# Reading a nanobody interface on a Bacillus acetyltransferase

A phenylalanine on a helix is the landmark of this site on ribosomal-protein-serine acetyltransferase from Bacillus. Beside it lie a methionine, a glutamate and a stretch of β-strand. The binder is a nanobody of 121 residues. The structures and every effect on binding described here come from computation, not from measurement.

Target sequence: MTFQHRIGNIGYWIGEDAQGQGIVTKTVKCMTFAFAPEVDGFEIFCPVGHVRSERVAMKAGFQLDPNYQPKPAAAFLLKRYIRKLNH

Starting nanobody: QVQLQESGGGLVQAGGSLRLSCAASGRTSSLKRMGWYRQAPGKERELVATIVLDILTIYADSVRGRFTIARDNAKNTVYLQMNSLNPEDTAVYYCNAHTGLLPNSPGDEYWGQGTQVTVSS

Co-folded model of the target and the binder:
């Protein structure tokens, strides 16, 4: 049996900053808890210097991926935050 | 009741691109998750990509970086942009939708009839 590794990407969350940072963090935690059985981990991409999105990622238990290589020709630089799951 | 209609499949050369569409009709406001599965001959159906609301996307590792799922809520349509296709992507691609937001939530599941994607070498 071949294992397929899956990573959940959480992307639209940043656009809802107007709803308050605590609500966004709680929703990220809820989504990661509910979908943990479906994936091997989660990732969030944050624009460099976007402190609010980085803070959400850290509060939700994500860690900066020091090995992430930004995509060539990107309009702006991103940081990758990851949370690996132990299954 | 919801109906799902796929389109955009076909024959393409390796390295090429296709864009699949899945239009939902009926009680579409109840759909919380939509996505794509595929089944190659002699293999089991496998997840390709899913999108939960407009927040969480999940991709099979074999398609990460090549395929992109996107949802247009105004049109009740989900898209799968498939780039850098290779012959191992050859399969019938099925649209899937759920009314439940979370895994194991009560709700209904819907499937399309499938669209063939064939990638020639």

Numbering runs sequentially along each chain and follows no antibody scheme. In the starting model, the phenylalanine, target F35, is surrounded by binder R33 from CDR1, V52 and L56 from CDR2, and P103 from CDR3. CDR2 also runs along the target's strand, with backbone hydrogen bonds from binder I55 to target G11 and from binder T57 to target N9.

Each mutant makes a change in the nanobody and is compared with the parent sequence, the best design up to that point.

## 1. L56Y

What happens when L56Y puts a tyrosine in CDR2?

Prediction: The change is expected to hurt. In the parent, the leucine nestles against target G8, I10, M31, F35 and F42, a largely nonpolar patch. The mutant has no reliable placement on the target, so its contacts are unknown. A rigid ring tipped with a hydroxyl may be too long for this space.

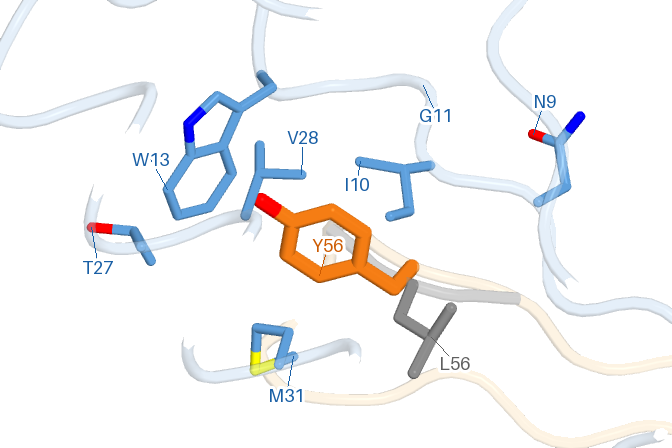
L56Y overlaid on the parent's pose near target I10, G11 and M31, with the old side chain gray, the new one orange and target residues blue. In every panel, a dashed line is a polar contact in that particular model; the text goes by what most predictions agree on, which may be fewer bonds.

## 2. T57H

One residue along, how does T57H fare?

Prediction: It ranks lower. The threonine pairs its backbone with target N9, and its hydroxyl also bonds to that residue's backbone. Histidine probably cannot reproduce the side-chain bond, although the mutant's pose is too uncertain to show this.

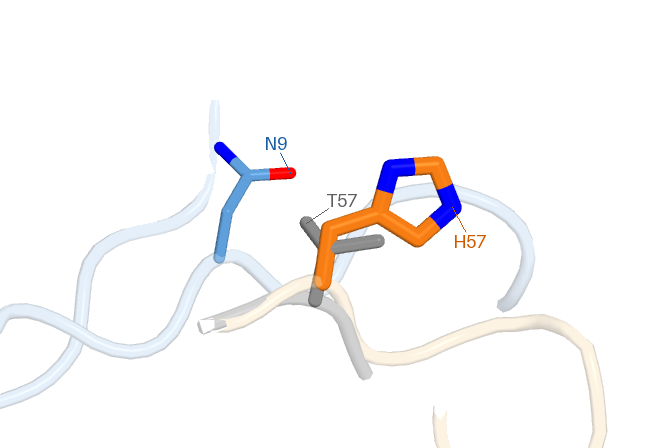
T57H overlaid on the parent's pose beside target N9.

## 3. L56H

What about L56H, with a smaller ring than tyrosine?

Prediction: Predicted affinity falls, and no dependable pose emerges. Histidine brings polar nitrogens to the place where leucine meets target M31, F35 and F42. Burying them without hydrogen-bond partners would plausibly carry a cost.

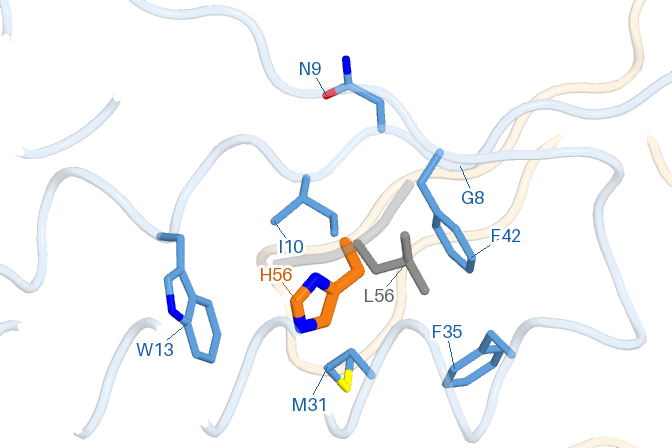
L56H overlaid on the parent's pose among target I10, M31, F35 and F42.

## 4. I58S

How does CDR2 respond to the small polar side chain of I58S?

Prediction: The calculation disfavors it. The isoleucine rests against target R6 and V39, offering hydrocarbon surface that serine largely lacks. Lost packing is a reasonable guess, but the mutant cannot be placed with confidence.

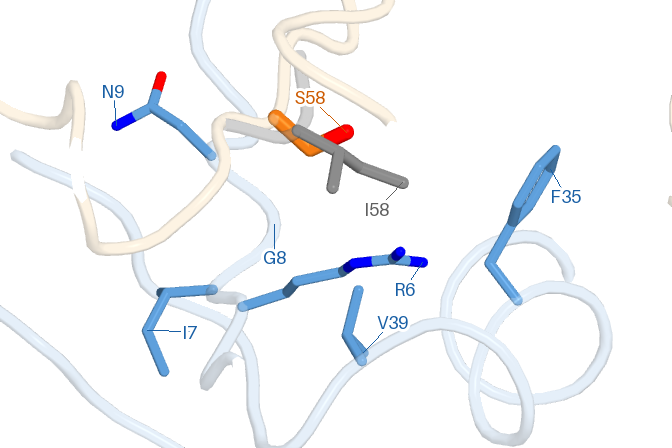
I58S overlaid on the parent's pose near target R6, F35 and V39.

## 5. V52S

And a serine earlier in CDR2, with V52S?

Prediction: This mutant ranks lower and has no trustworthy pose. The valine leans on target M31 and F35. A hydroxyl is probably a poorer neighbor for these nonpolar side chains than valine's methyl groups are.

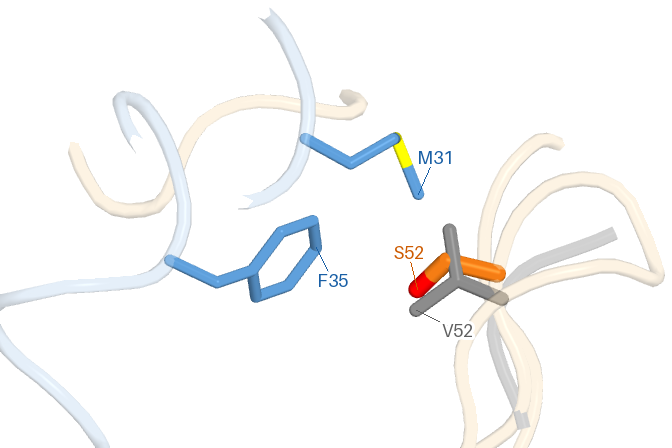
V52S beside target M31 and F35.

## 6. T57V

What if T57V keeps threonine's shape but trades its hydroxyl for a methyl?

Prediction: The swap is expected to hurt. Valine cannot make the side-chain hydrogen bond to the backbone of target N9, and it puts a nonpolar group in a polar spot. Either could matter, and the uncertain pose does not tell them apart.

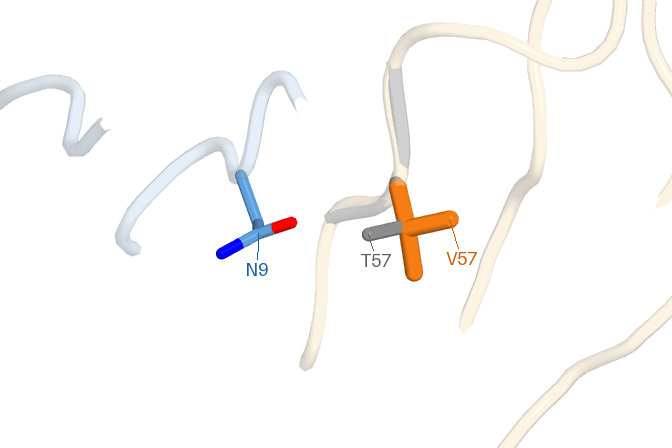
T57V overlaid on the parent's pose next to target N9.

## 7. L56F

How does L56F, a ring with no polar atoms, compare with leucine?

Prediction: Predicted affinity drops, again without a convincing pose. Polarity alone therefore cannot explain the results at binder position 56. All three rings lose to leucine, which suggests that the space by target I10, M31 and F35 suits a branched, flexible side chain.

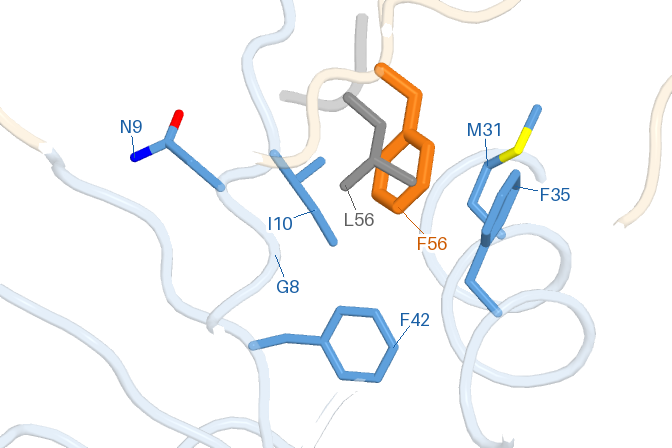
L56F among target G8, I10, M31, F35 and F42.

## 8. P103R

Over in CDR3, what does P103R do?

Prediction: The calculation favors it, and it becomes the parent sequence. The proline lies against target F35 and E38. Arginine keeps the contact with E38 and adds a hydrogen bond to it from its own backbone, which proline, lacking an amide hydrogen, cannot donate. It also brings a positive charge near target R6.

The surroundings shift too. Binder R33 leaves target F35 for a salt bridge with E38, while binder I55 and L102 pick up target M31 and F35, respectively. Binder V52 loses target M31, and binder L56 loses target F42. The gain may owe more to removing proline than to adding arginine.

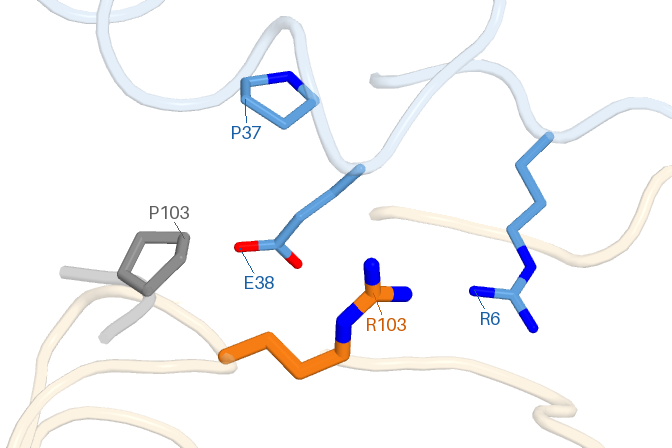
P103R near target R6, P37 and E38, with the previous binder overlaid on the new pose.

## 9. I55V

What follows when I55V trims a carbon from CDR2?

Prediction: The ranking is essentially unchanged, and the parent stays. Valine, like isoleucine, bonds through its backbone to target G11 and touches M31, so the extra carbon seems dispensable. Hydrogen bonds from binder E46 to target Q4 and from binder T57 to the target N9 backbone reappear, without evident benefit.

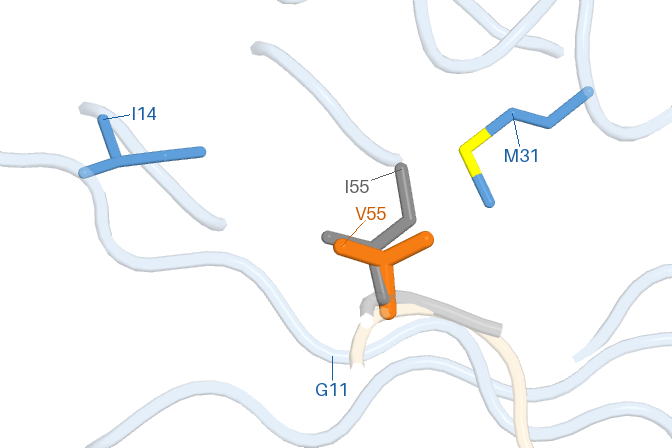
I55V near target G11, I14 and M31.

## 10. T57K

With R103 in place, how does the long, charged side chain of T57K do?

Prediction: Predicted affinity rises, and K57 is carried forward. Lysine preserves the backbone pairing with target N9, and neighboring binder L56 regains target F42. The lysine side chain finds no partner of its own, so the contacts explain little.

The threonine's side-chain bond is already absent in this parent, so replacing it may cost less now. Histidine and valine were tried in a different background, which limits the comparison.

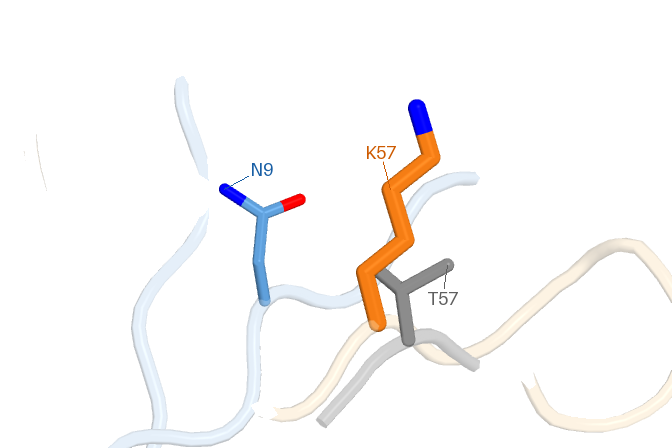
T57K beside target N9.

## 11. I58V

What is the effect of shortening another isoleucine, with I58V?

Prediction: It ranks far lower. In this parent the isoleucine touches target E38 and V39, whereas valine touches R6 and V39. Other contacts vanish: the backbone pairing of binder Y59 with target I7, the backbone bond from binder L47 to target Q4, and the packing of binder A60 on Q4. The extra carbon may help seat this whole stretch against the target.

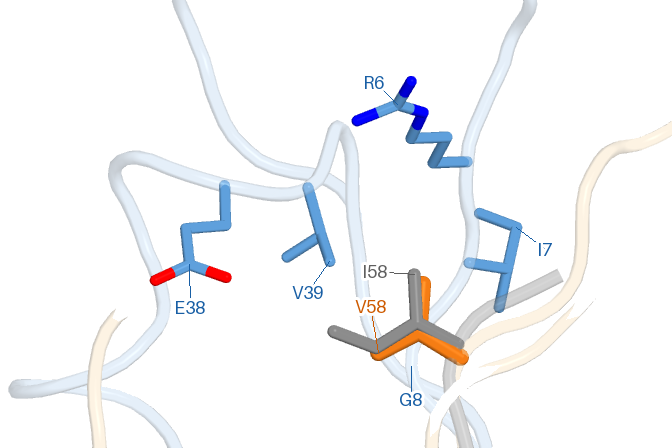
I58V near target R6, I7, E38 and V39.

## 12. Y59Q

What happens when Y59Q removes a ring from the end of CDR2?

Prediction: The calculation rates the two about equally, so Y59 remains. Both residues pair with target I7 through the backbone, which probably explains the tolerance. Binder R103 loses a hydrogen bond to the backbone of target P37, at no apparent cost.

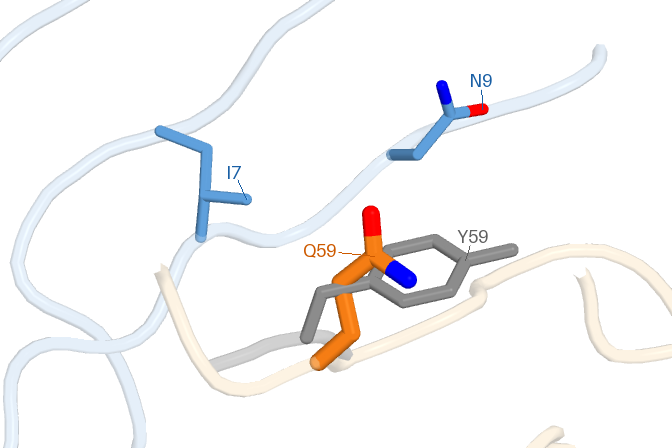
Y59Q beside target I7 and N9.

## 13. I58L

How does I58L, the same atoms differently branched, compare?

Prediction: Predicted affinity falls sharply, and the model finds no reliable arrangement. Leucine matches isoleucine in size and nonpolar character, so the fit against target E38 and V39 seems to depend on shape. Isoleucine's branch next to the backbone also tends to suit an extended strand.

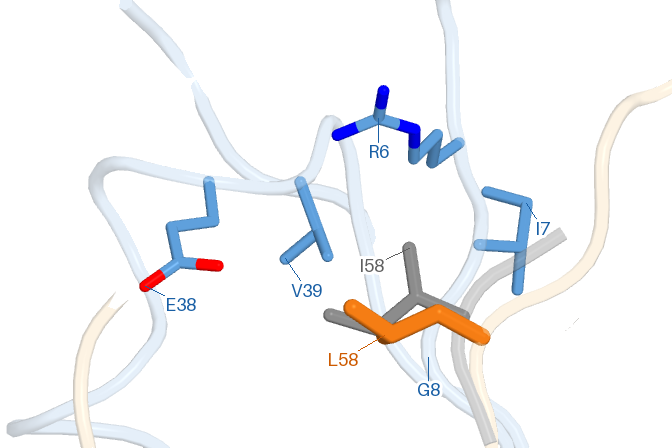
I58L near target R6, E38 and V39.

## 14. I58Y

And an aromatic residue at that position, with I58Y?

Prediction: The change is strongly disfavored. There is no credible pose to inspect, but a tyrosine where isoleucine meets target E38 and V39 could crowd the strand and disturb the backbone pairing on either side.

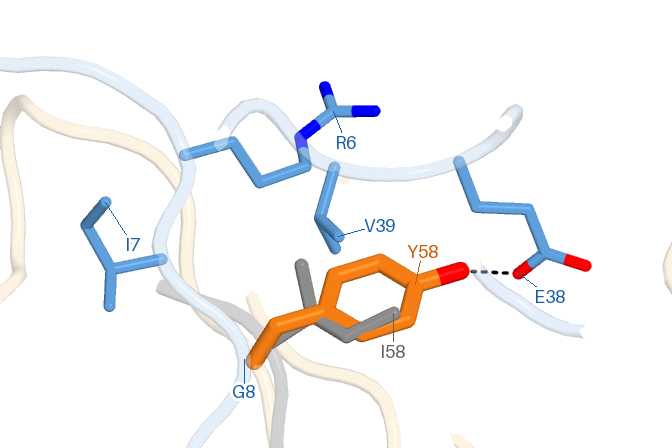
I58Y near target R6, G8, E38 and V39.

## 15. R33I

In CDR1, what comes of exchanging charge for hydrocarbon with R33I?

Prediction: It is expected to hurt a great deal. The arginine forms a salt bridge with target E38, which a short, neutral isoleucine cannot supply. That loss is the likely cause, though the mutant's own pose is unresolved.

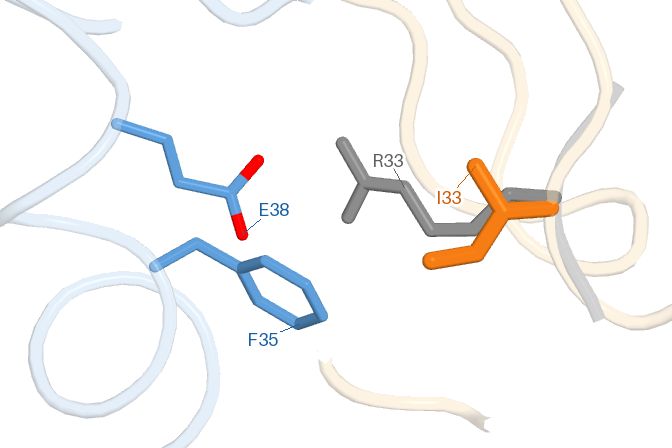
R33I overlaid on the parent's pose near target F35 and E38.

## 16. V52S

How does V52S behave now that the parent carries K57 and R103?

Prediction: It ranks lower here too. This time a pose is available, and serine still touches target F35, as valine does. Binder L56 gains target M31 but loses G8, and binder R103 loses its bond to the target P37 backbone. The smaller, more polar serine probably covers the phenylalanine less well.

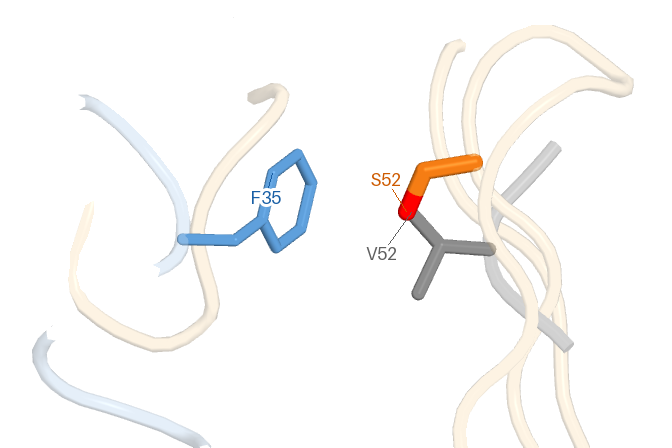
V52S against target F35.

## 17. R103E

What does reversing the CDR3 charge with R103E do?

Prediction: The change is expected to help, and E103 joins the parent sequence. Where arginine sits near the like charge of target R6, glutamate forms a salt bridge with it. The backbone bond to target E38 survives, while the packing on E38 and the bond to target P37 go.

There are trade-offs: binder E103 is now near the negative target E38, and binder R33 near the positive target R6. Binder L56 gains target M31, and binder A60 loses target Q4. The new salt bridge plausibly outweighs the costs.

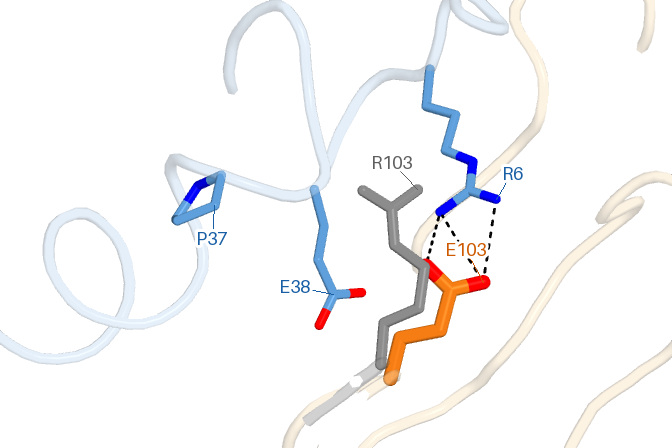
R103E near target R6, P37 and E38.

## 18. I58R

What if I58R introduces a positive charge into CDR2?

Prediction: The mutant ranks far below its parent and lacks a believable pose. The isoleucine now fits among target R6, E38 and V39. Arginine could in principle pair with E38, but it would also approach R6. Since neutral replacements lose as well, shape is probably at least part of the problem.

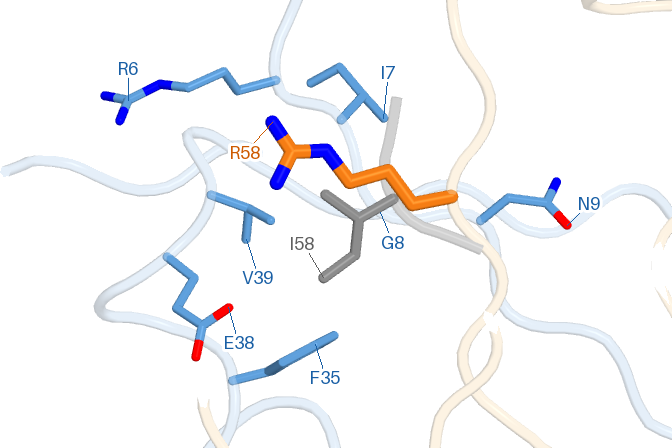
I58R near target R6, F35, E38 and V39.

## 19. R33K

How does R33K, which keeps the positive charge in CDR1, fare?

Prediction: Predicted affinity falls. Arginine makes a salt bridge with target E38 despite the nearby R6, whereas lysine only grazes E38. New packing of binder A60 on target Q4 and binder L102 on target A34 does not compensate. Arginine's longer reach and broad guanidinium group seem to matter in addition to its charge.

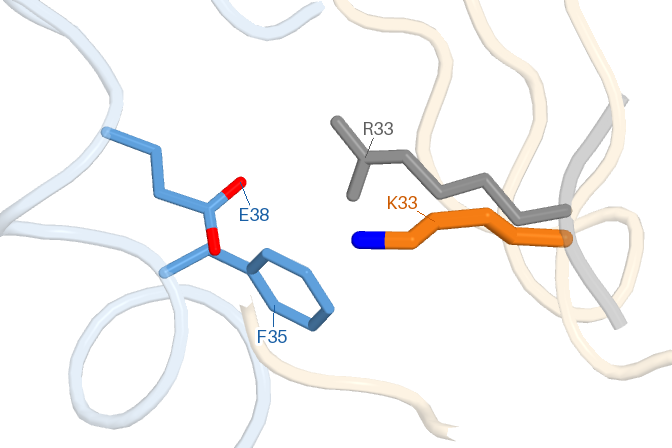
R33K near target F35 and E38.

## The resulting design

The best design is mutant 17, which differs from the start by T57K+P103E, with position 103 reached by way of arginine. It ranks far higher than the starting nanobody, and its predicted interface is moderately confident.

Final nanobody: QVQLQESGGGLVQAGGSLRLSCAASGRTSSLKRMGWYRQAPGKERELVATIVLDILKIYADSVRGRFTIARDNAKNTVYLQMNSLNPEDTAVYYCNAHTGLLENSPGDEYWGQGTQVTVSS

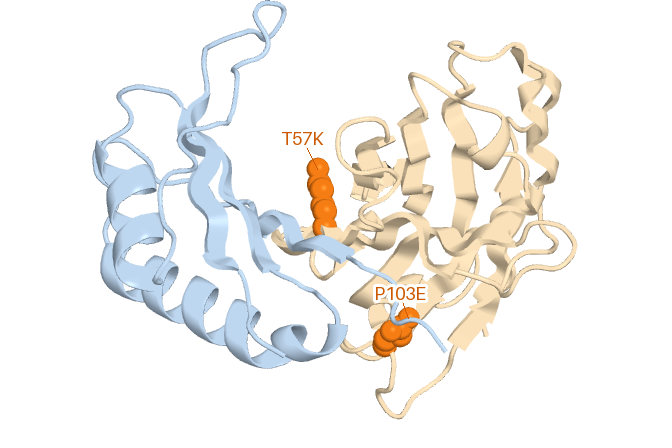
The final complex, with the target pale blue, the binder pale orange and the side chains that differ from the start as orange spheres.

## What this target wants from a binder

The predictions favor a backbone laid along the target's strand: binder positions 55, 57, 59 and 61 pair with target G11, N9, I7 and H5. Side chains have some freedom here. Isoleucine or valine serves at 55, and tyrosine or glutamine at 59. Lysine is favored at 57, for unclear reasons, while histidine and valine are disfavored there in the starting background.

The nonpolar contacts are more demanding. The calculation prefers binder V52 against target F35, binder L56 against target M31, F35 and F42, and above all binder I58 among target R6, E38 and V39. It argues against serine at 52, rings at 56, and even close relatives of isoleucine at 58.

For the charged pair on the target, the predictions favor arginine at binder 33 to reach E38 and glutamate at binder 103 to meet R6. They disfavor isoleucine or lysine at 33, and proline at 103, where a free backbone amide can bond to target E38. Framework contacts, including the salt bridge from binder R64 to target E43, complete the modelled interface but remain untested.